# Antibody Design Against a Rieske Protein

The target was a Rieske (2Fe-2S) protein from Planctomycetota.

Target sequence: MVLGTVRFLYPNVSSEPPSKVKVGTPDLYEEGKVNERFKDQNIWVVRDKGIIYALSTTCTHLGCTPNWLEREGKFKCPCHGSGFKISGVNFEGPAPRPLERWAIKIGEDGQLVVDKGQKFQKELGQWVNPDSFVKVV

Starting antibody Fv, numbered sequentially along each chain: VH: QVQLQQSGAELVKPGASVKLSCKASGYNFRYYDINWVRQRPEQGLEWIGWIDPLTGITQYNEKFKGKATLTTDTSSSTAYMQLSRLTSEDSAVYFCARDDDDDALDYWGQGTLVTVSA VL: DIVMTQSPATLSVTPGDRVSLSCRASQSIKAGLHWYQQKSHESPRLLIKYASFRASGIPSRFSGSGSGSDFTLSINSVEPEDVGVYYCQNDYFWITTFGAGTKLELK

Here is the predicted structure of the unmutated complex.
């Protein structure tokens, strides 16, 4: 009998797929703030309105990386000036749609796990999917 | 429970301005946009604009730019709309409504009647 | 601007009827459409979000379908309290517009 997650390489088979990133427990994240610790992995972790969600850092216009302007409470793309709310919703062109969300869940160890193998697009109604956020009340 | 309580009816003369209020309760006011919608007598709904109370960012229907000005006061959880240079065509009921987590207008105020009469 | 066209303008029905209300966008809005009901002398009430998801507390006789530019609100067995005007609203881009409404009335 083999332990389910134990694998060859690591202590074992439990290696995460390359697309999954553990980003810590929900209590690390402050309401109303954008956390940029994982920006180099194309992830912003946001806690806002009692949920945590993971935004792609890729601008939906032509793929530049927006800047989070904390004092102004918005993302602003340096390439062509697209603006996004903290939610990722675009409010200023030329970006034609909101930022995408990555899948996110709380794992059995209590850590948030972001899965970049699944994305959710607001303009397709996909943000209603509970896999696109974690409730933290 | 979420409630949006709007200010009372206004009777004003042409050329005047009016400032309507929408007081929110039962939720964290700073985290949800407030939309304003006009309904003229026996007519449909016209979107005026929205305001994000957290950032002050606004967006307006082009038809209402220069006519409507949206502001908020987060300390009193109140959204405001000022309507300028009123004409008889501005006589209507004006609603405020909250965006929900899915950007639908899930809670509406009771409406404020504005009557512009010479 | 995206123009939302609703049809019919008025629909006269008998309780128990199955009815469908149409909303057409002048260009694709994907699934970014919401439906509202407004009864006489009341504020609008959210029925359906993102074309097909019922809002909290909305009876199951209401359903929505469609994507792109053509959308339908269905009531599978109309009740007398369903009398009112039904509006569609696009939520595509940062600009929103309403359709002109479909009035549902009893014969």
């Amino acid at each position: 009998m083999v332990l389910g997650t134990v694998r060859f390489l690591y202590p074992n088979v439990s290696s995460e797929p390359p697309s999954k990133v553990k980003v810590g427990t929900p209590d690390l994240y402050e309401e109303g703030k954008v956390n940029e610790r994982f920006k180099d992995q194309n992830i912003w972790v946001v806690r806002d309105k009692g949920i945590i969600y993971a935004l792609s850092t890729t601008c939906t216009h032509l793929g530049c990386t927006p800047n989070w302007l904390e004092r102004e409470g918005k993302f602003k793309c340096p390439c062509h000036g697209s603006g996004f709310k903290i939610s990722g919703v675009n409010f200023e062109g030329p970006a034609p749609r909101p930022l995408e969300r990555w899948a996110i869940k709380i794992g059995e160890d209590g850590q948030l796990v972001v899965d970049k193998g699944q994305k959710f697009q607001k303009e397709l109604g996909q943000w209603v999917n509970p896999d696109s956020f974690v409730k933290v009340v | 429970q979420v409630q949006l309580q709007q200010s009372g009816a206004e009777l004003v003369k042409p050329g005047a301005s009016v400032k309507l209020s929408c007081k929110a309760s039962g939720y964290n006011f700073r985290y949800y946009d407030i939309n304003w919608v006009r309904q003229r007598p026996e007519q449909g709904l016209e979107w005026i604009g929205w305001i994000d109370p957290l950032t002050g960012i606004t967006q307006y229907n082009e038809k209402f730019k220069g006519k409507a000005t949206l502001t908020t006061d987060t300390s009193s959880s109140t959204a405001y709309m000022q309507l300028s240079r009123l004409t008889s065509e501005d006589s209507a009921v004006y609603f405020c409504a909250r965006d929900d987590d899915d950007d639908a207008l899930d809670y509406w105020g009771q409406g404020t009647l504005v009557t512009v009469s010479a | 601007d995206i123009v939302m066209t609703q049809s019919p303008a008025t629909l006269s029905v008998t309780p128990g009827d199955r009815v469908s209300l149409s909303c057409r966008a002048s260009q694709s809005i994907k699934a970014g459409l919401h439906w509202y009901q407004q009864k006489s002398h009341e504020s609008p009430r959210l029925l359906i979000k993102y074309a097909s998801f019922r809002a909290s507390g909305i009876p199951s006789r209401f359903s929505g379908s469609g994507s792109g530019s053509d959308f339908t609100l269905s009531i599978n067995s109309v009740e007398p309290e369903d009398v009112g005007v039904y509006y569609c609203q696009n939520d595509y881009f940062w600009i929103t517009t309403f359709g002109a409404g479909t009035k549902l009335e009893l014969k």

All structures and binding effects described here were computed, not measured in a laboratory.

## Heavy-chain loops H1 and H2

Round 1 tested heavy D52I+I57N. D52 had no steady target contact, while I57 lay against target F91. The predicted effect was negative, and the starting sequence remained the working design. No reliable binding pose emerged. Placing a polar amide beside an aromatic ring may have hurt, but the two mutations could not be separated.

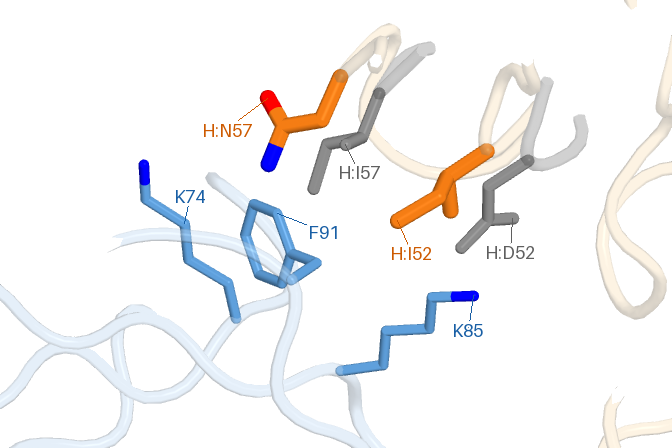
Heavy D52I+I57N near target K74, K85 and F91, with old side chains gray, new ones orange and target residues blue. Each close-up shows one of several predicted models, with close polar atoms joined by dashes; the text follows the consensus of the predictions, so the two can differ.

Round 2 made heavy Y31S, replacing a tyrosine that rested on target E31 and K49 and hydrogen-bonded to K49 through its backbone. This had a positive predicted effect and was kept. Serine still touched K49 and formed a hydrogen bond to E31, while heavy D101 gained a salt bridge to target R101. A small hydroxyl side chain probably suited these charged loop residues better than a bulky ring.

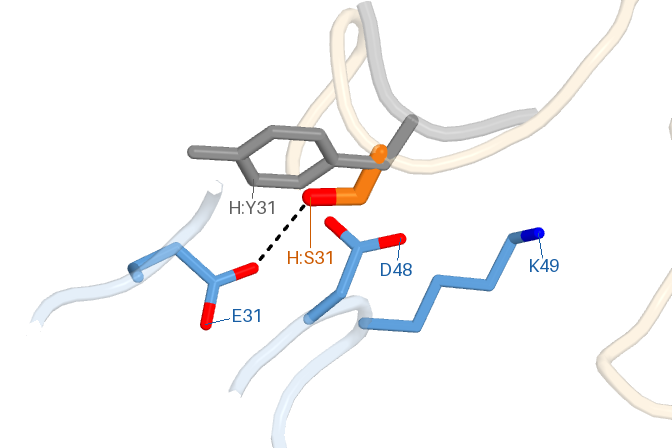
Heavy Y31S beside target E31, D48 and K49.

Next door, heavy Y32 packed against target K49, and round 3 tried Y32N. The mutation was dropped, its predicted effect being negative. Asparagine hardly reached K49, and heavy S31 lost its bond to target E31. The ring had probably covered the lysine's hydrocarbon stem and steadied the loop.

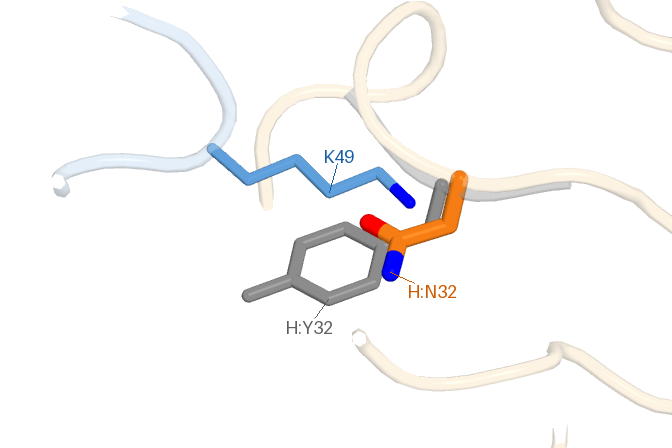
Heavy Y32N beside target K49.

## The H3 loop and its surroundings

In round 4, heavy D102V replaced an aspartate that only grazed target K122, W127 and V128. The predicted effect was positive, so valine joined the working design. It settled against W127, a helical residue whose ring likely favored a nonpolar neighbor over a carboxylate. Heavy D99 also gained a salt bridge to target K49, while heavy D101 lost its own to target R101.

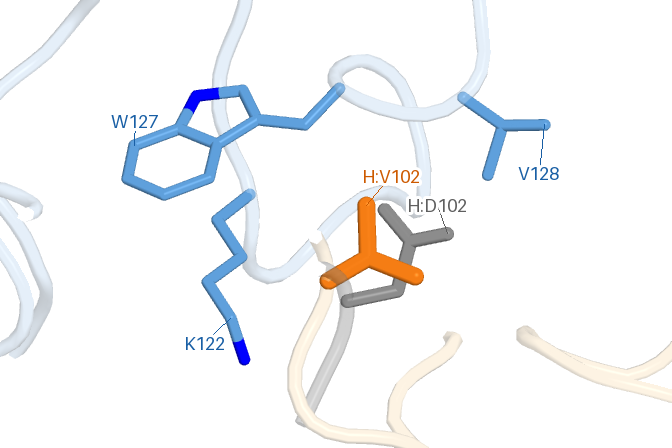
Heavy D102V near target K122, W127 and V128.

Heavy D103 formed salt bridges with target K49 and K122 before round 5 lengthened it with D103E. The predicted effect was neutral, and aspartate stayed. Glutamate paired with target K85 instead and touched V89 and K122, while heavy D99 lost its bridge to K49. Among so many lysines, the longer acid apparently just changed partners.

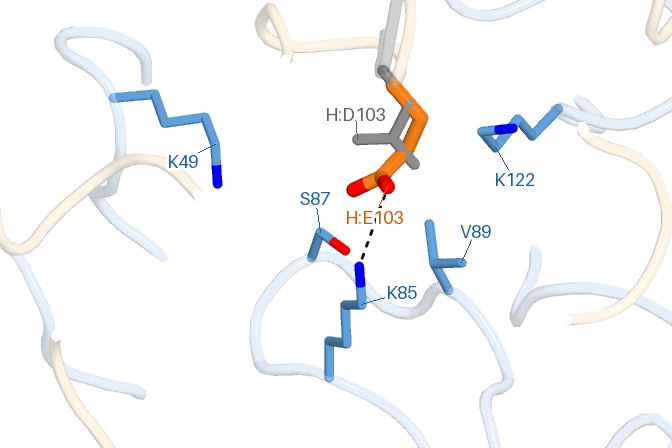
Heavy D103E among target K49, K85, S87, V89 and K122.

Round 6 combined heavy I57L+D101H. I57 contacted target K74 and F91, whereas D101 merely brushed target K49, I51, R101 and W127. Together they had a positive predicted effect, and both were retained. Leucine kept the same partners. Histidine packed against K49, I51 and F133 and hydrogen-bonded to R101. Filling this partly hydrophobic patch was a plausible cause, although neither mutation was tested alone.

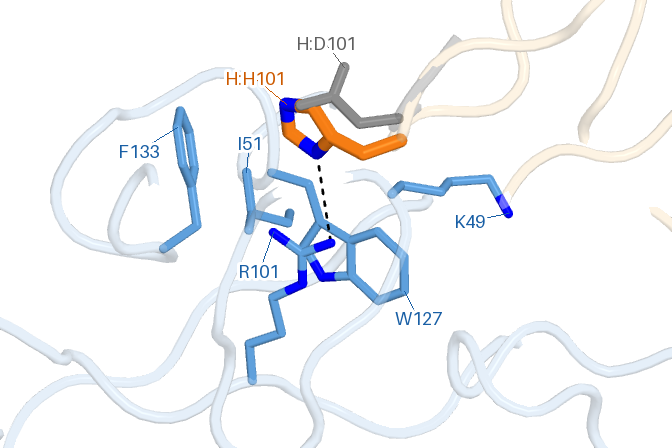
Heavy D101H among target K49, I51, R101, W127 and F133.

## Light-chain loops and the heavy-chain contacts

Round 7 added a hydroxyl with light F53Y, on a ring that leaned on target V128. With a neutral predicted effect, the working design stood. Tyrosine made the same contact, and its hydroxyl found no evident partner.

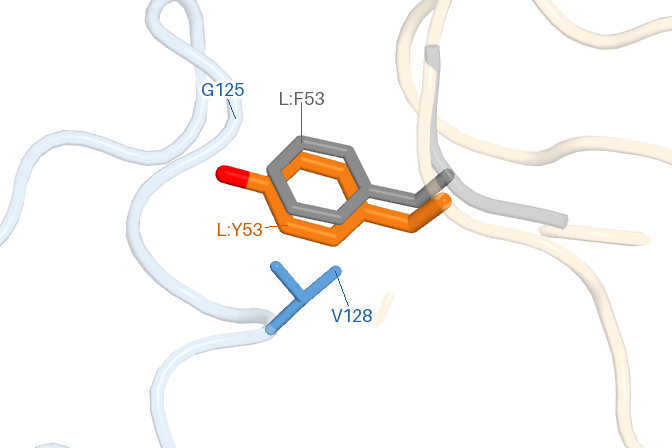
Light F53Y near target G125 and V128.

Round 8 paired heavy Y32W + light G32E. Heavy Y32 by then both packed on target K49 and hydrogen-bonded to its backbone, while light G32 scarcely met target E123. The predicted effect was negative, and neither was kept. Glutamate formed a salt bridge with target K122 but also pressed against the like-charged E123. Tryptophan stayed on K49 without the hydrogen bond, and heavy D99 lost its bridge to that lysine. Either crowding or charge repulsion could have been responsible.

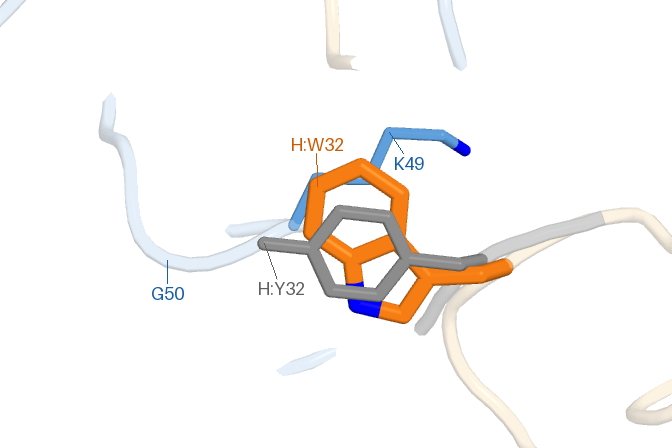
Heavy Y32W beside target K49 and G50.

In round 9 came heavy D52T + light K30L. D52 had only marginal contact with target I86, and K30 lay along target E123 and L124. The pair entered the working design with a positive predicted effect. Threonine made no steady contact, and leucine kept the lysine's partners, so the contacts did not explain the gain. Leucine may have matched L124 better, or removing charges that lacked salt bridges to the target may have helped.

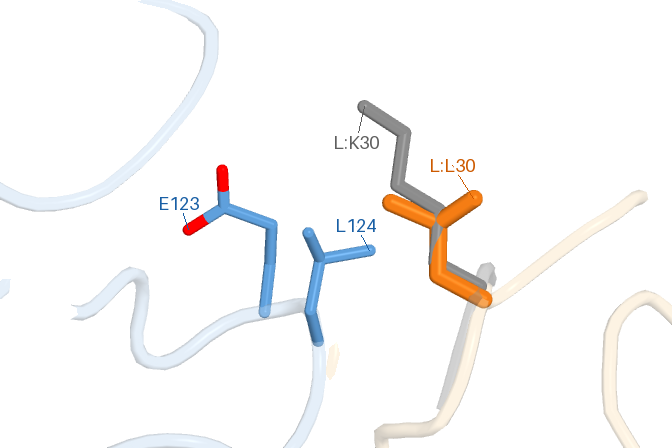
Light K30L beside target E123 and L124.

Round 10 tried heavy Y32K + light D91E, altering the tyrosine on target K49 and an aspartate paired with target K122. The predicted effect was strongly negative, and both were discarded. The new residues preserved those interactions, but heavy S31 lost its hydrogen bonds to target E31 and K49. A lysine next to K49 may have been repelled, or the longer acid may have shifted the fit.

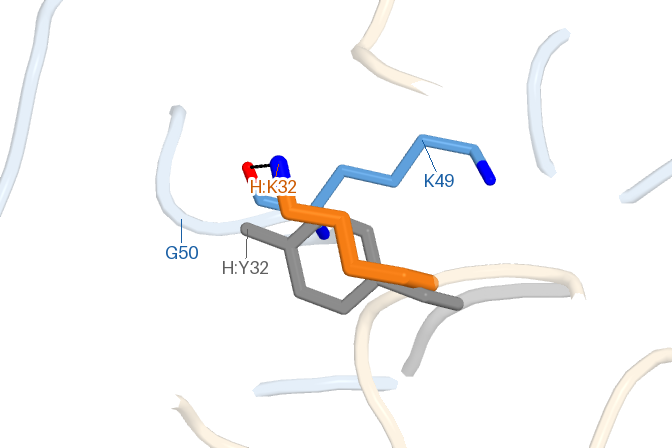
Heavy Y32K beside target K49 and G50.

## Around target D48 and I51

Round 11 made heavy H101I, where histidine touched target K49, I51 and F133 and hydrogen-bonded to target R101. The predicted effect was neutral, leaving histidine in place. Isoleucine kept the packing without that bond, while heavy D100 and D103 gained polar contacts to K49. Filling the patch seemed to matter more than the hydrogen bond, though the new contacts may have compensated.

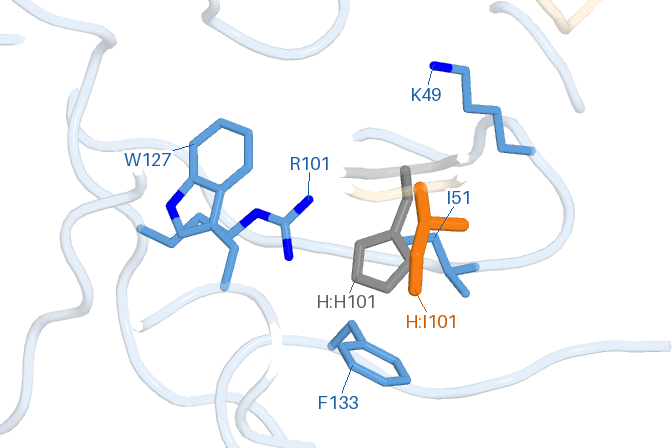
Heavy H101I among target K49, I51, R101, W127 and F133.

Heavy L54 sat against target G32, and round 12 introduced L54R. Here the predicted effect was positive, and arginine was carried forward. It kept the G32 contact and formed a salt bridge with target D48, to which heavy S31 also gained a hydrogen bond. The long, basic side chain probably helped by reaching an acid that leucine could not pair with.

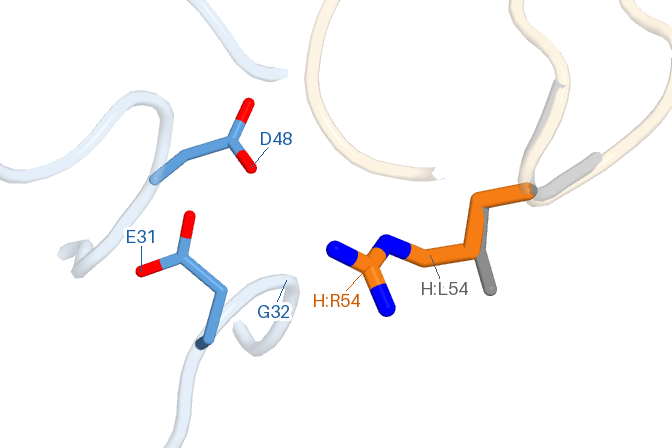
Heavy L54R near target E31, G32 and D48.

## Target loops at L124, P96 and K49

Round 13 enlarged the residue on target E123 and L124 with light L30F. Leucine was retained, since the predicted effect was neutral. Phenylalanine touched the same two residues, suggesting that the extra bulk found nothing more to cover.

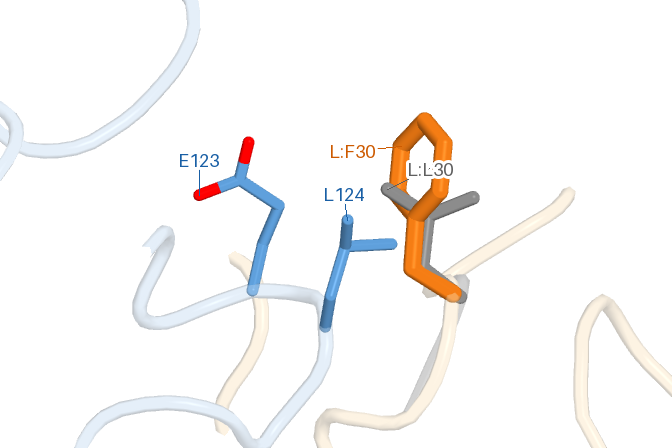
Light L30F beside target E123 and L124.

In round 14, light F93L replaced a ring that by then only skimmed target P96. The predicted effect was negligible, and the mutation was not adopted. Leucine was just as loosely engaged, although light W94 gained contact with target G93. This position probably contributed little.

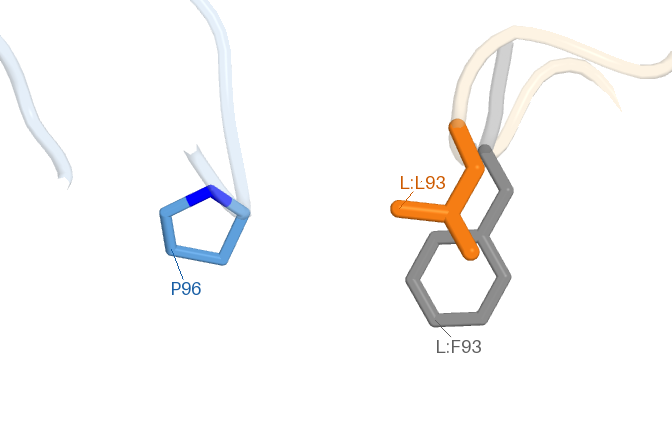
Light F93L near target P96.

Round 15 combined heavy Y32H+D103E. Y32 held target K49 by packing and a hydrogen bond, and D103 bridged target K85 and K122. The predicted effect was neutral, so the working design was unchanged. Histidine kept only the packing. Glutamate kept the K85 bridge, hydrogen-bonded to target S87 and touched V89 and K122. Since D103E alone had been neutral earlier, histidine seemed an adequate substitute, implying that the tyrosine's hydrogen bond was dispensable.

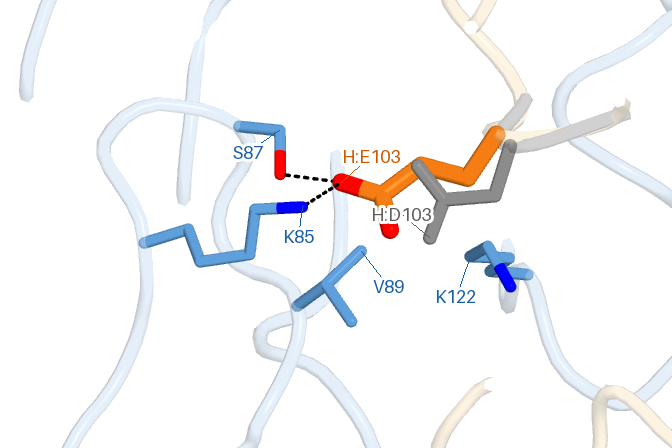
Heavy D103E among target K85, S87, V89 and K122.

## What the target favors

The best design came from round 12 and carried heavy Y31S+D52T+L54R+I57L+D101H+D102V and light K30L. Its modelled interface was confident, and its predicted improvement over the start was large.

Final sequence: VH: QVQLQQSGAELVKPGASVKLSCKASGYNFRSYDINWVRQRPEQGLEWIGWITPRTGLTQYNEKFKGKATLTTDTSSSTAYMQLSRLTSEDSAVYFCARDDHVDALDYWGQGTLVTVSA VL: DIVMTQSPATLSVTPGDRVSLSCRASQSILAGLHWYQQKSHESPRLLIKYASFRASGIPSRFSGSGSGSDFTLSINSVEPEDVGVYYCQNDYFWITTFGAGTKLELK

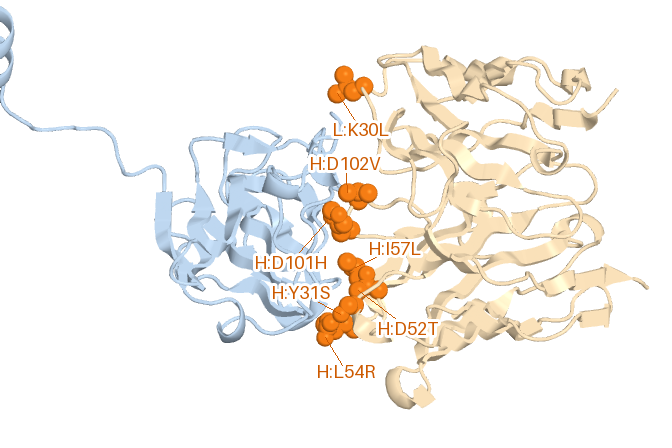
The whole final complex, with the target pale blue, the binder pale orange and side chains that differ from the start as orange spheres.

The predictions favored charge matching: acids at heavy 33, 99 and 103 and light 91 for target K49, K85 and K122, and arginine at heavy 54 for target D48. Beside target E31 and K49, they favored a small hydrogen-bonding residue at heavy 31 and a modest-sized ring at heavy 32.

Elsewhere they favored uncharged packing: histidine or isoleucine at heavy 101 against target I51 and F133, valine at heavy 102 against target W127, and leucine or phenylalanine at light 30 against target L124. Heavy W50 and L57 and light W94 covered target F91, while light F53 met target V128.

The predictions argued against asparagine at heavy 32 and against an acid facing target W127. Tryptophan or lysine at heavy 32, isoleucine at heavy 52, asparagine at heavy 57 and glutamate at light 32 or 91 also warranted caution, although each fared poorly only as part of a pair.